Client: The target is a VOC domain-containing protein, or possibly one domain of it: MKITRLDHLVITTKDISKSLYFYTNILGMELDENLFNEKKRYAVKFGNSKINIHVRAGEFQPAAKNPTIGSGDLCFIVDGDINNIKKEVESKGITIEEGVVKRTGALGPIDSIYLRDPDENLIEISTYNIDVAIKD

The starting minibinder is: GYTAEERAIMASLSDSTIRMVADIKKSLRKLTIFIGIKQQQIEDLKEQIAEKEAAGDPAYAAEIKEQSETLVDAQGILKLLQNAKVRYIAEHN

Predicted complex (target, then binder):
């Protein structure tokens, strides 16, 4: 067996409306409108992945043993200039807790900014040094 | 203009919440989606609070308080969004 990618995550929120607004309107993810309209369940999509967002701990079984609000520590990769991305995020009223700073991602060096979602999950937004990601 | 009730609601909200509401008000599509989400959020909060109150466990007291505060804010925000949608439609007829 060889795992190839992370398909989705689950987070639990204390305020679904603010959480959905953050991931869609601040981070540019796509709301799964059909899922909400048909099943009253919540998900946001980005690239080939999604985040399912639960409004109560363990509402869908099986579940994480301790689905604690605010326990998320997530890094999302974005294309573009990290300094312009920082300005864009700040222009939307979000405080940048730290950044721009240098970190190490799964594929090598990244430049990162850190912020909080409405549940105090830690959100890192990062760009790879483009030459590492593109070279074959 | 805003009604006295709307001004009172806005005075009780954080700056970040006011910014979110102002952004949602710019689009009929966003208004429609977030009204639906707020309505469902309110129903879910009422159900969860009722379940915890019925359980009678004092360990839930802080959580009930937080959810009750979120519920009050959600009800106020729903009123703001519903009124904004009515105004949006009237302005574009």

Consultant: All structures and binding effects here come from computation, not measurement.

Client: Is Gln41Ile + Asp44Trp in the binder favourable or unfavourable for binding?

Consultant: Strongly unfavourable, by prediction. Gln41, on the binder's third helix, hydrogen-bonds to the target's Asp15 and rests against its Ile16. Isoleucine keeps only the packing. Trp44 reaches the target's Arg56, but the binder's Ile24 and Phe34 lose touch with target Tyr21. Either the missing bond or the added bulk could be responsible. The starting design remains the reference, meaning the best so far.

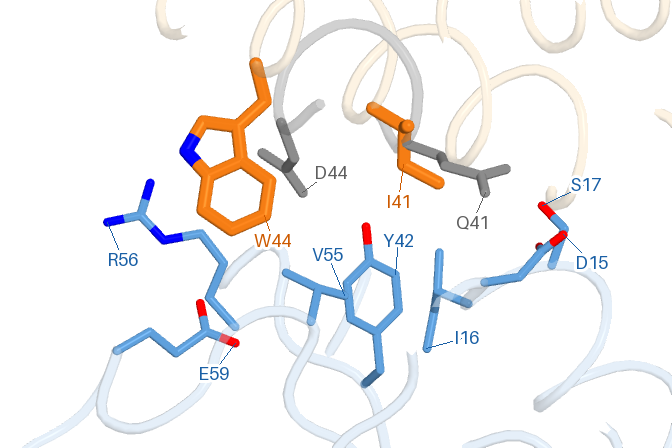
Gln41Ile + Asp44Trp near target Asp15, Ile16 and Arg56, with old side chains gray, new ones orange and target residues blue. The close-ups each come from a single predicted structure, whose polar contacts are dashed; the discussion ignores those that don't recur across predictions.

Client: Does Thr17Gly + Asp44Glu + Glu51Met damage the interface?

Consultant: Yes, binding likely suffers. Gly17, in the second helix, cannot make threonine's hydrogen bond to the target's Lys18, and Met51 gives up a salt bridge to its Arg56. Glu44, like aspartate, only grazes target Tyr42 and Val55. The lost polar contacts may contribute, as may glycine's tendency to loosen helices.

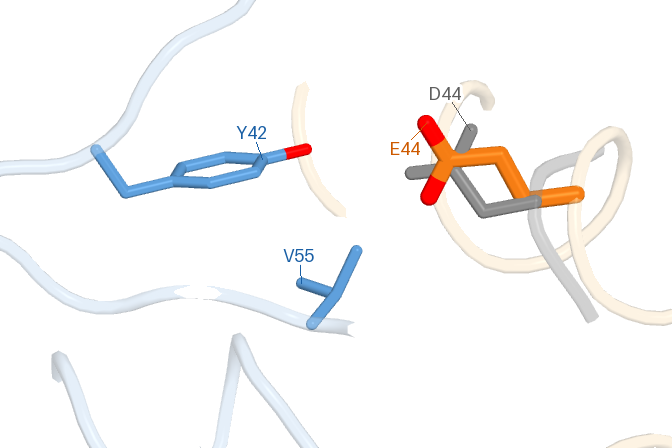
Asp44Glu beside target Tyr42 and Val55.

Client: Does Arg19Glu + Lys30His + Ile37Val undermine what the reference does well?

Consultant: Yes, the prediction is that it does. Arg19 hydrogen-bonds to the backbone of the target's Ser91 and lies against its Lys92 and Gly93, all of which glutamate abandons. His30 loses lysine's hydrogen bond to target Asn25. Val37 keeps isoleucine's partners and adds target Ile16 and Tyr42, so I suspect the polar losses more.

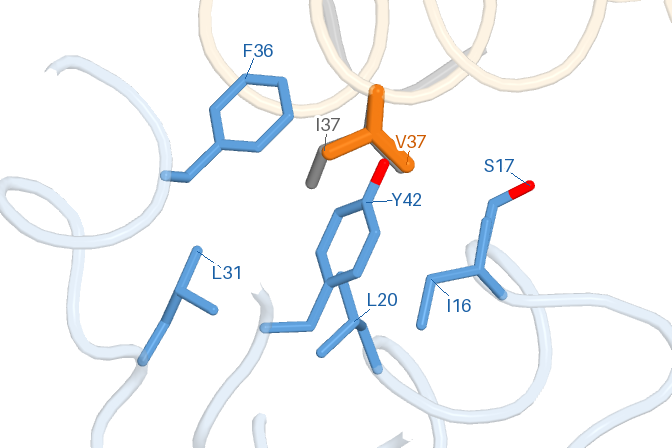
Ile37Val among target Ile16, Ser17, Leu20, Phe36 and Tyr42.

Client: Would Leu13Phe + Thr17Val + Ile33Arg outcompete the reference?

Consultant: Plausibly not; they are predicted to be evenly matched. Position 13, in a binder loop, has no lasting target contact either way. Val17 drops the hydrogen bond to the target's Lys18, while Arg33 turns isoleucine's packing against target Glu33 into a salt bridge and reaches Leu31. Gains and losses may cancel, and the reference stays.

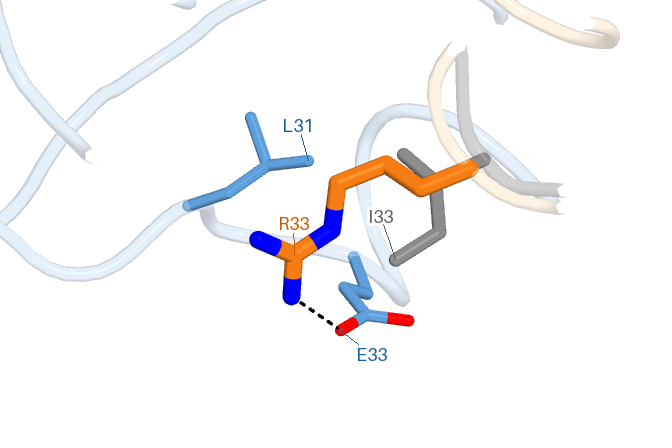
Ile33Arg beside target Leu31 and Glu33.

Client: Is Gly36Phe + Glu47His favourable or unfavourable?

Consultant: The prediction is very unfavourable. The binder's new Phe36 presses against the target's Phe36 and Lys40, where glycine hardly touched, and His47 loses a faint contact with target Arg56. Further away, binder Thr17, Arg19 and Ile24 all lose contacts. The large ring may shift how the binder sits, though its effect isn't isolated.

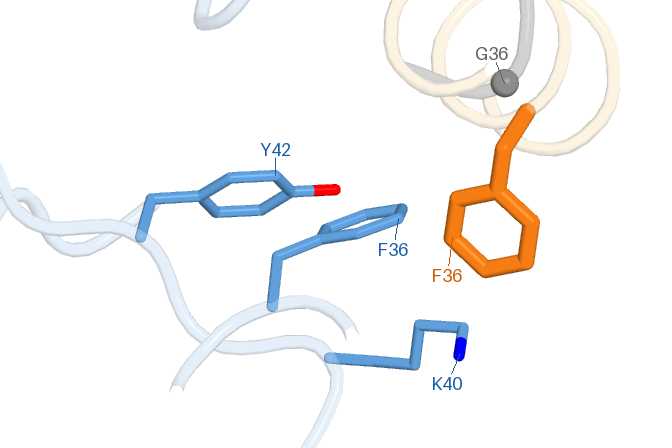
Gly36Phe facing target Phe36, Lys40 and Tyr42.

Client: Would Arg19Trp + Ile37Thr + Gln41Met harm the interface?

Consultant: Yes, binding is expected to weaken. Trp19 lies against the target's Tyr21 and Lys92 but lacks arginine's backbone hydrogen bond. Thr37 brings a polar group to the greasy patch of target Leu20 and Phe36, and no longer reaches Ser17. Met41 touches target Asp15 without hydrogen-bonding to it. Each is a plausible cost.

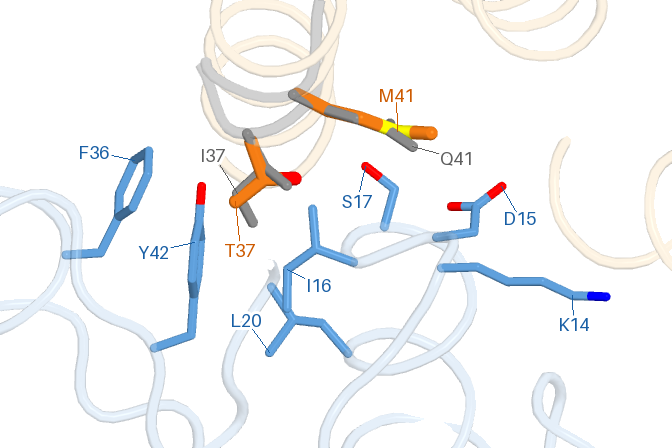
Ile37Thr + Gln41Met near target Asp15, Ile16, Leu20 and Phe36.

Client: Does Gln48Met + Thr70Ile undercut the reference's strengths?

Consultant: No, it is predicted to build on them, and it becomes the reference. Met48 lies against the target's Arg56, as glutamine did. Ile70, on the fourth helix, settles against target Lys14, which threonine only brushed. Arginine and lysine have long hydrocarbon stems, which may suit these nonpolar neighbours. Binder Asp23 also gains a hydrogen bond to target Asn25.

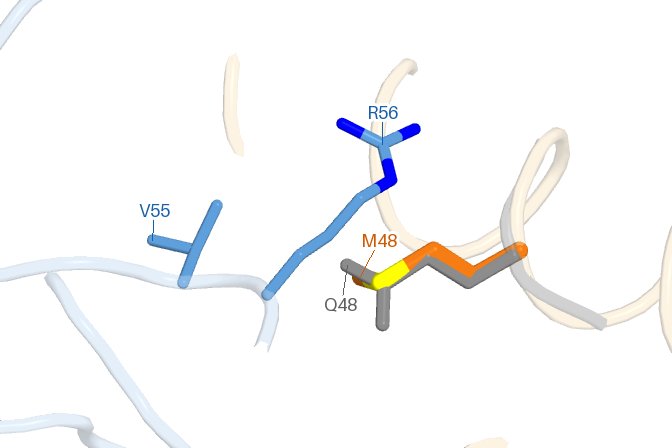
Gln48Met beside target Val55 and Arg56.

Client: Would Glu47Pro + Glu66Ile beat this reference for the target?

Consultant: No, the models suggest it would lose. In this reference, Glu47 forms a salt bridge with the target's Arg56, and Glu66 forms one with its Lys14. Both disappear, and Ile66 scarcely reaches the lysine. Proline also lacks the backbone hydrogen that a helix needs, so it may distort the third helix.

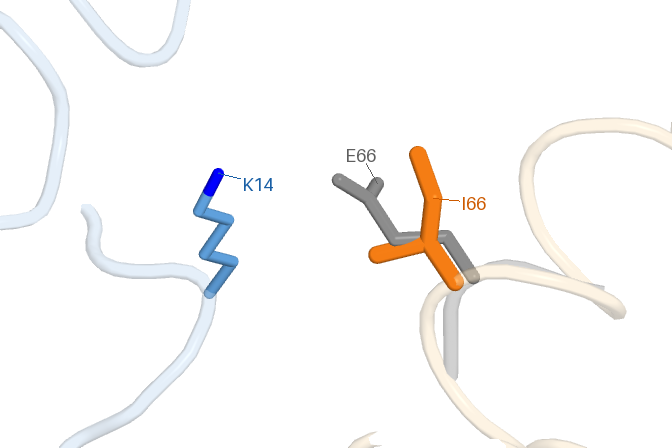
Glu66Ile beside target Lys14.

Client: Is Glu6Asp + Lys30Gly good or bad for binding?

Consultant: Neither; it looks neutral in the prediction and isn't kept. Position 6, on the first helix, makes no lasting target contact with either side chain. Gly30 loses the hydrogen bond to the target's Asn25, and binder Asp23 lets go of that residue too. Bonding to Asn25 therefore seems dispensable.

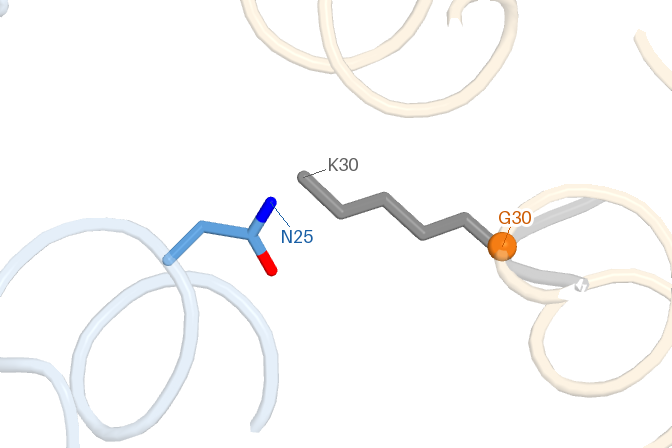
Lys30Gly near target Asn25.

Client: Can you tell me whether Ile33Leu + Gln41Glu damages the interface?

Consultant: Yes, binding likely suffers badly. Leu33 keeps contact with the target's Glu33 and adds Leu31. Glu41 stays against target Ile16 and hydrogen-bonds to Ser17, but replaces glutamine's bond to Asp15 with a negative charge close to that negative side chain. Repulsion is a possible cost, although this pair cannot establish it.

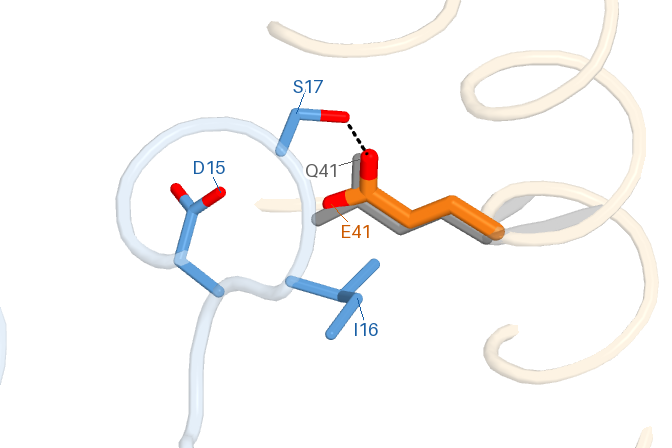
Gln41Glu beside target Asp15, Ile16 and Ser17.

Client: Does Ile24Met + Gln41Lys undermine what the reference achieves?

Consultant: Yes, severely, according to the prediction. Met24 rests on the target's Tyr21 just as isoleucine does. Lysine might seem a natural partner for target Asp15, yet Lys41 holds no steady contact at all, giving up both Asp15 and Ile16. Binder Phe34 also leaves Tyr21. Complementary charge apparently cannot replace a side chain that fits.

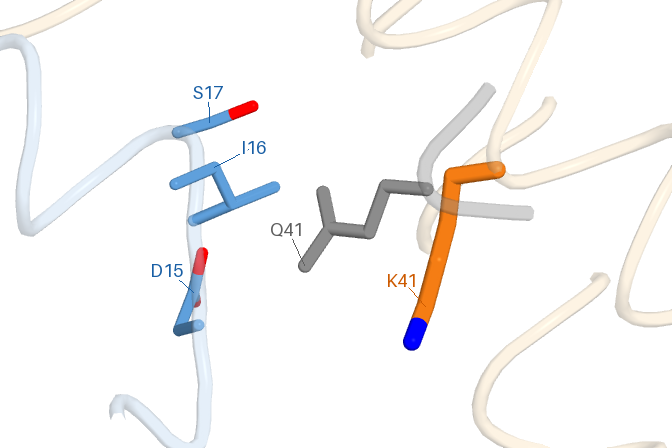
Gln41Lys near target Asp15, Ile16 and Ser17.

Client: Would Asp23Gly + Arg29Ser outcompete the reference?

Consultant: Probably not; their computed binding is about equal, so the reference stands. Gly23 gives up hydrogen bonds to the target's Tyr21 and Asn25, and Ser29 loses the salt bridge to its Glu33. Only binder Ile33 gains a contact, with target Leu31. Those polar links may add little, perhaps because water serves the same groups nearly as well.

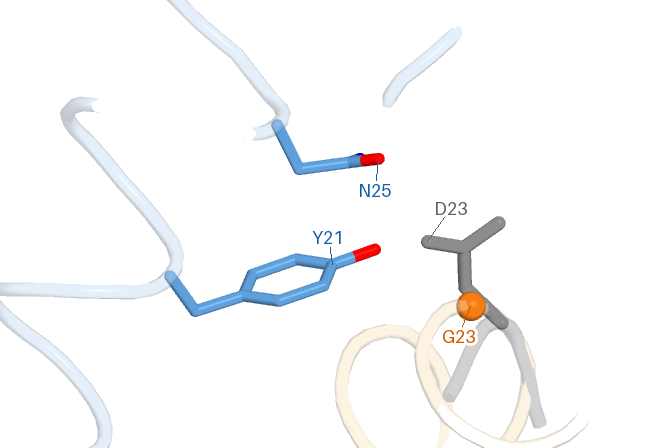
Asp23Gly near target Tyr21 and Asn25.

Client: Is Asp44Ser + Glu47Arg favourable or unfavourable?

Consultant: Unfavourable, as modelled. Ser44 loses aspartate's light touches with the target's Tyr42, Val55 and Arg56. Arg47 breaks the salt bridge to Arg56 and finds no other partner. Removing acids and adding a positive charge near a target arginine plausibly makes this region less welcoming.

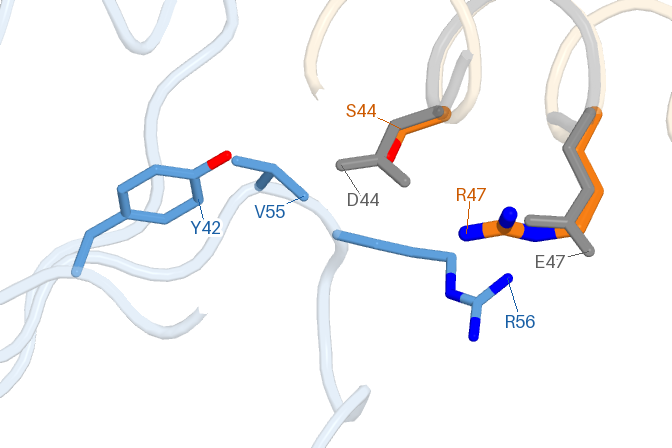
Asp44Ser + Glu47Arg near target Tyr42, Val55 and Arg56.

Client: Does Arg29Ser + Gln39Glu hurt the interface?

Consultant: No, binding likely holds, without a gain that would replace the reference. Position 39 has no lasting target contact as either residue. Ser29 again removes the salt bridge to the target's Glu33 at no evident cost, which strengthens the case that it is optional.

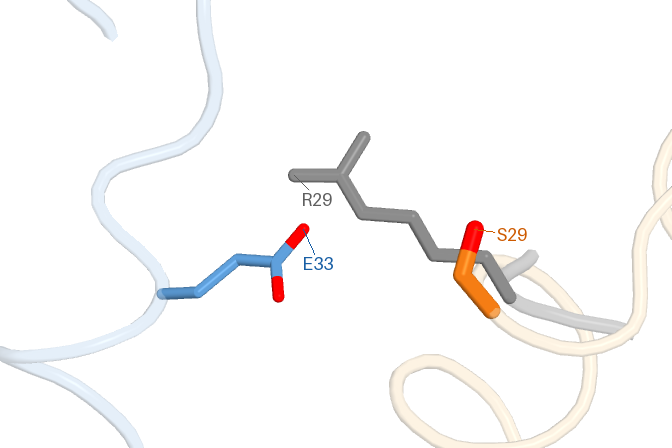
Arg29Ser near target Glu33.

Client: Does Lys30Gly + Lys38Leu + Gln40Glu erode the reference's strengths?

Consultant: No, it is predicted to improve on them, and all three mutations carry forward. Leu38 takes over lysine's packing against the target's Ser17. Glu40 keeps glutamine's contacts with target Phe36 and Lys40, where its charge may help, though no salt bridge appears. Binder Met20 now touches Ser17, and Gln41 hydrogen-bonds to it. Gly30 loses the bond to target Asn25, as in its earlier neutral pairing, so positions 38 and 40 are likelier sources of the gain.

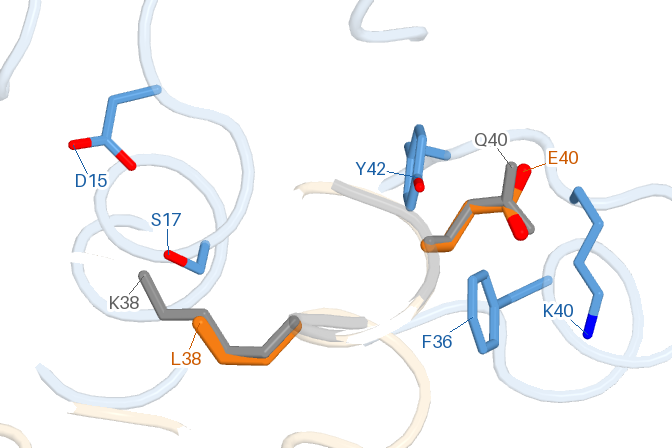
Gln40Glu + Lys38Leu near target Ser17, Phe36 and Lys40.

Client: Would Gly36Asp + Glu40Asn + Glu47Met win out over this reference?

Consultant: Plausibly not; the prediction is a draw, and the reference stays. Asp36 packs against the target's Phe36, while Asn40 keeps glutamate's contacts and adds a hydrogen bond to target Tyr42. Met47 loses its salt bridge to target Arg56, and binder Glu51 loses its own. Either the new contacts compensate or those bridges are not essential.

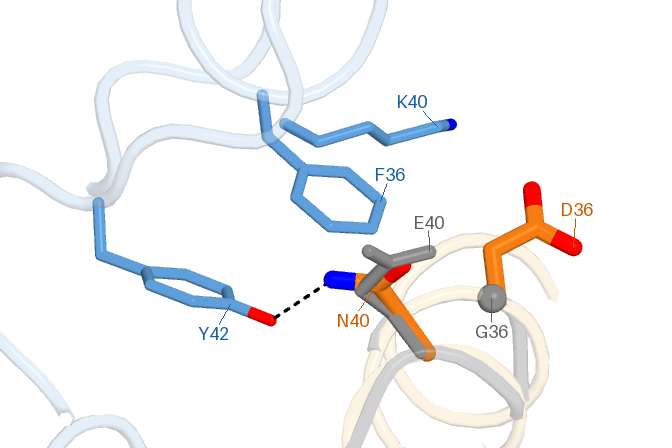
Glu40Asn + Gly36Asp beside target Phe36, Lys40 and Tyr42.

Client: Is Arg29Ala + Gln41Glu favourable or unfavourable?

Consultant: Neither; it is predicted to be neutral and isn't adopted. Ala29 sheds the salt bridge to the target's Glu33. Glu41 again sits near the like-charged target Asp15 and hydrogen-bonds to Ser17, but here it also bonds to the backbone of Ile16. That may offset the repulsion. Both the reference and the accompanying mutation differ from the earlier Gln41Glu design, so the contrast has no certain cause.

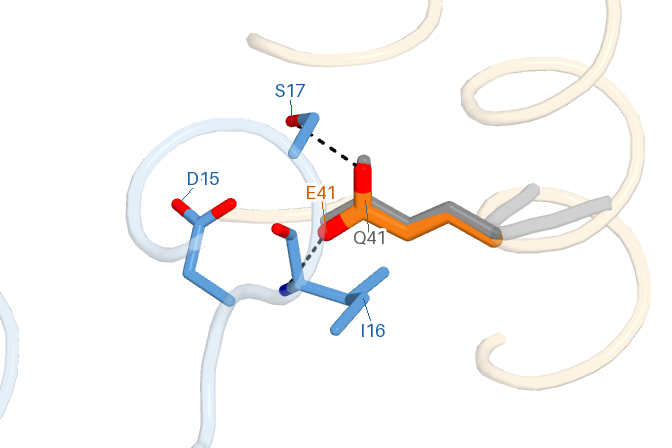
Gln41Glu with target Asp15, Ile16 and Ser17.

Client: Which design is best overall?

Consultant: The one carrying Lys30Gly + Lys38Leu + Gln40Glu + Gln48Met + Thr70Ile. It is predicted to bind far better than the start, with a confidently modelled interface. Its sequence is: GYTAEERAIMASLSDSTIRMVADIKKSLRGLTIFIGILQEQIEDLKEMIAEKEAAGDPAYAAEIKEQSEILVDAQGILKLLQNAKVRYIAEHN

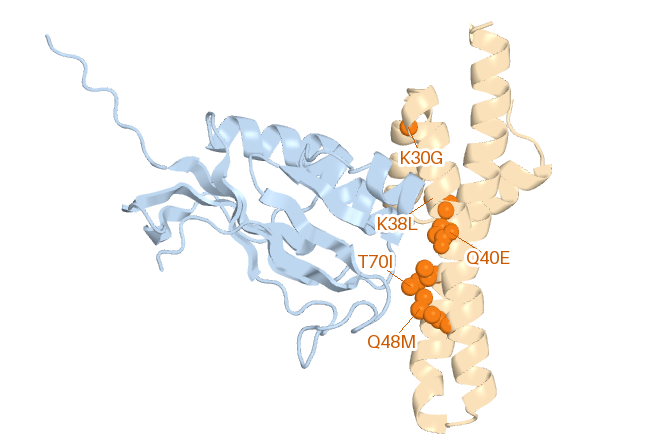
The final complex, with the target pale blue, the binder pale orange and side chains that differ from the start as orange spheres.

Client: So what does this target want from a binder?

Consultant: The predictions favour a nonpolar centre, with binder Met20, Phe34, Ile37 and Leu38 covering the target's Ser17, Leu20, Tyr21 and Phe36. Beside it, they favour glutamine at 41, hydrogen-bonding to target Asp15 and Ser17 while resting on Ile16. Designs with isoleucine, methionine or lysine there all fare worse, and glutamate is tolerated in only one setting. Arg19, reaching the target's backbone around Ser91 and Lys92, also looks worth keeping.

Around the target's Lys14 and Arg56, they favour nonpolar side chains at 48 and 70 alongside acids at 47, 51 and 66, though the Arg56 bridges can be traded. Position 40 accepts glutamate or asparagine, and the polar contacts of 23, 29 and 30 seem expendable. The predictions argue against large rings at 36 or 44, threonine at 37, and proline or arginine at 47. Since every design combines mutations, these preferences for single positions remain inferences.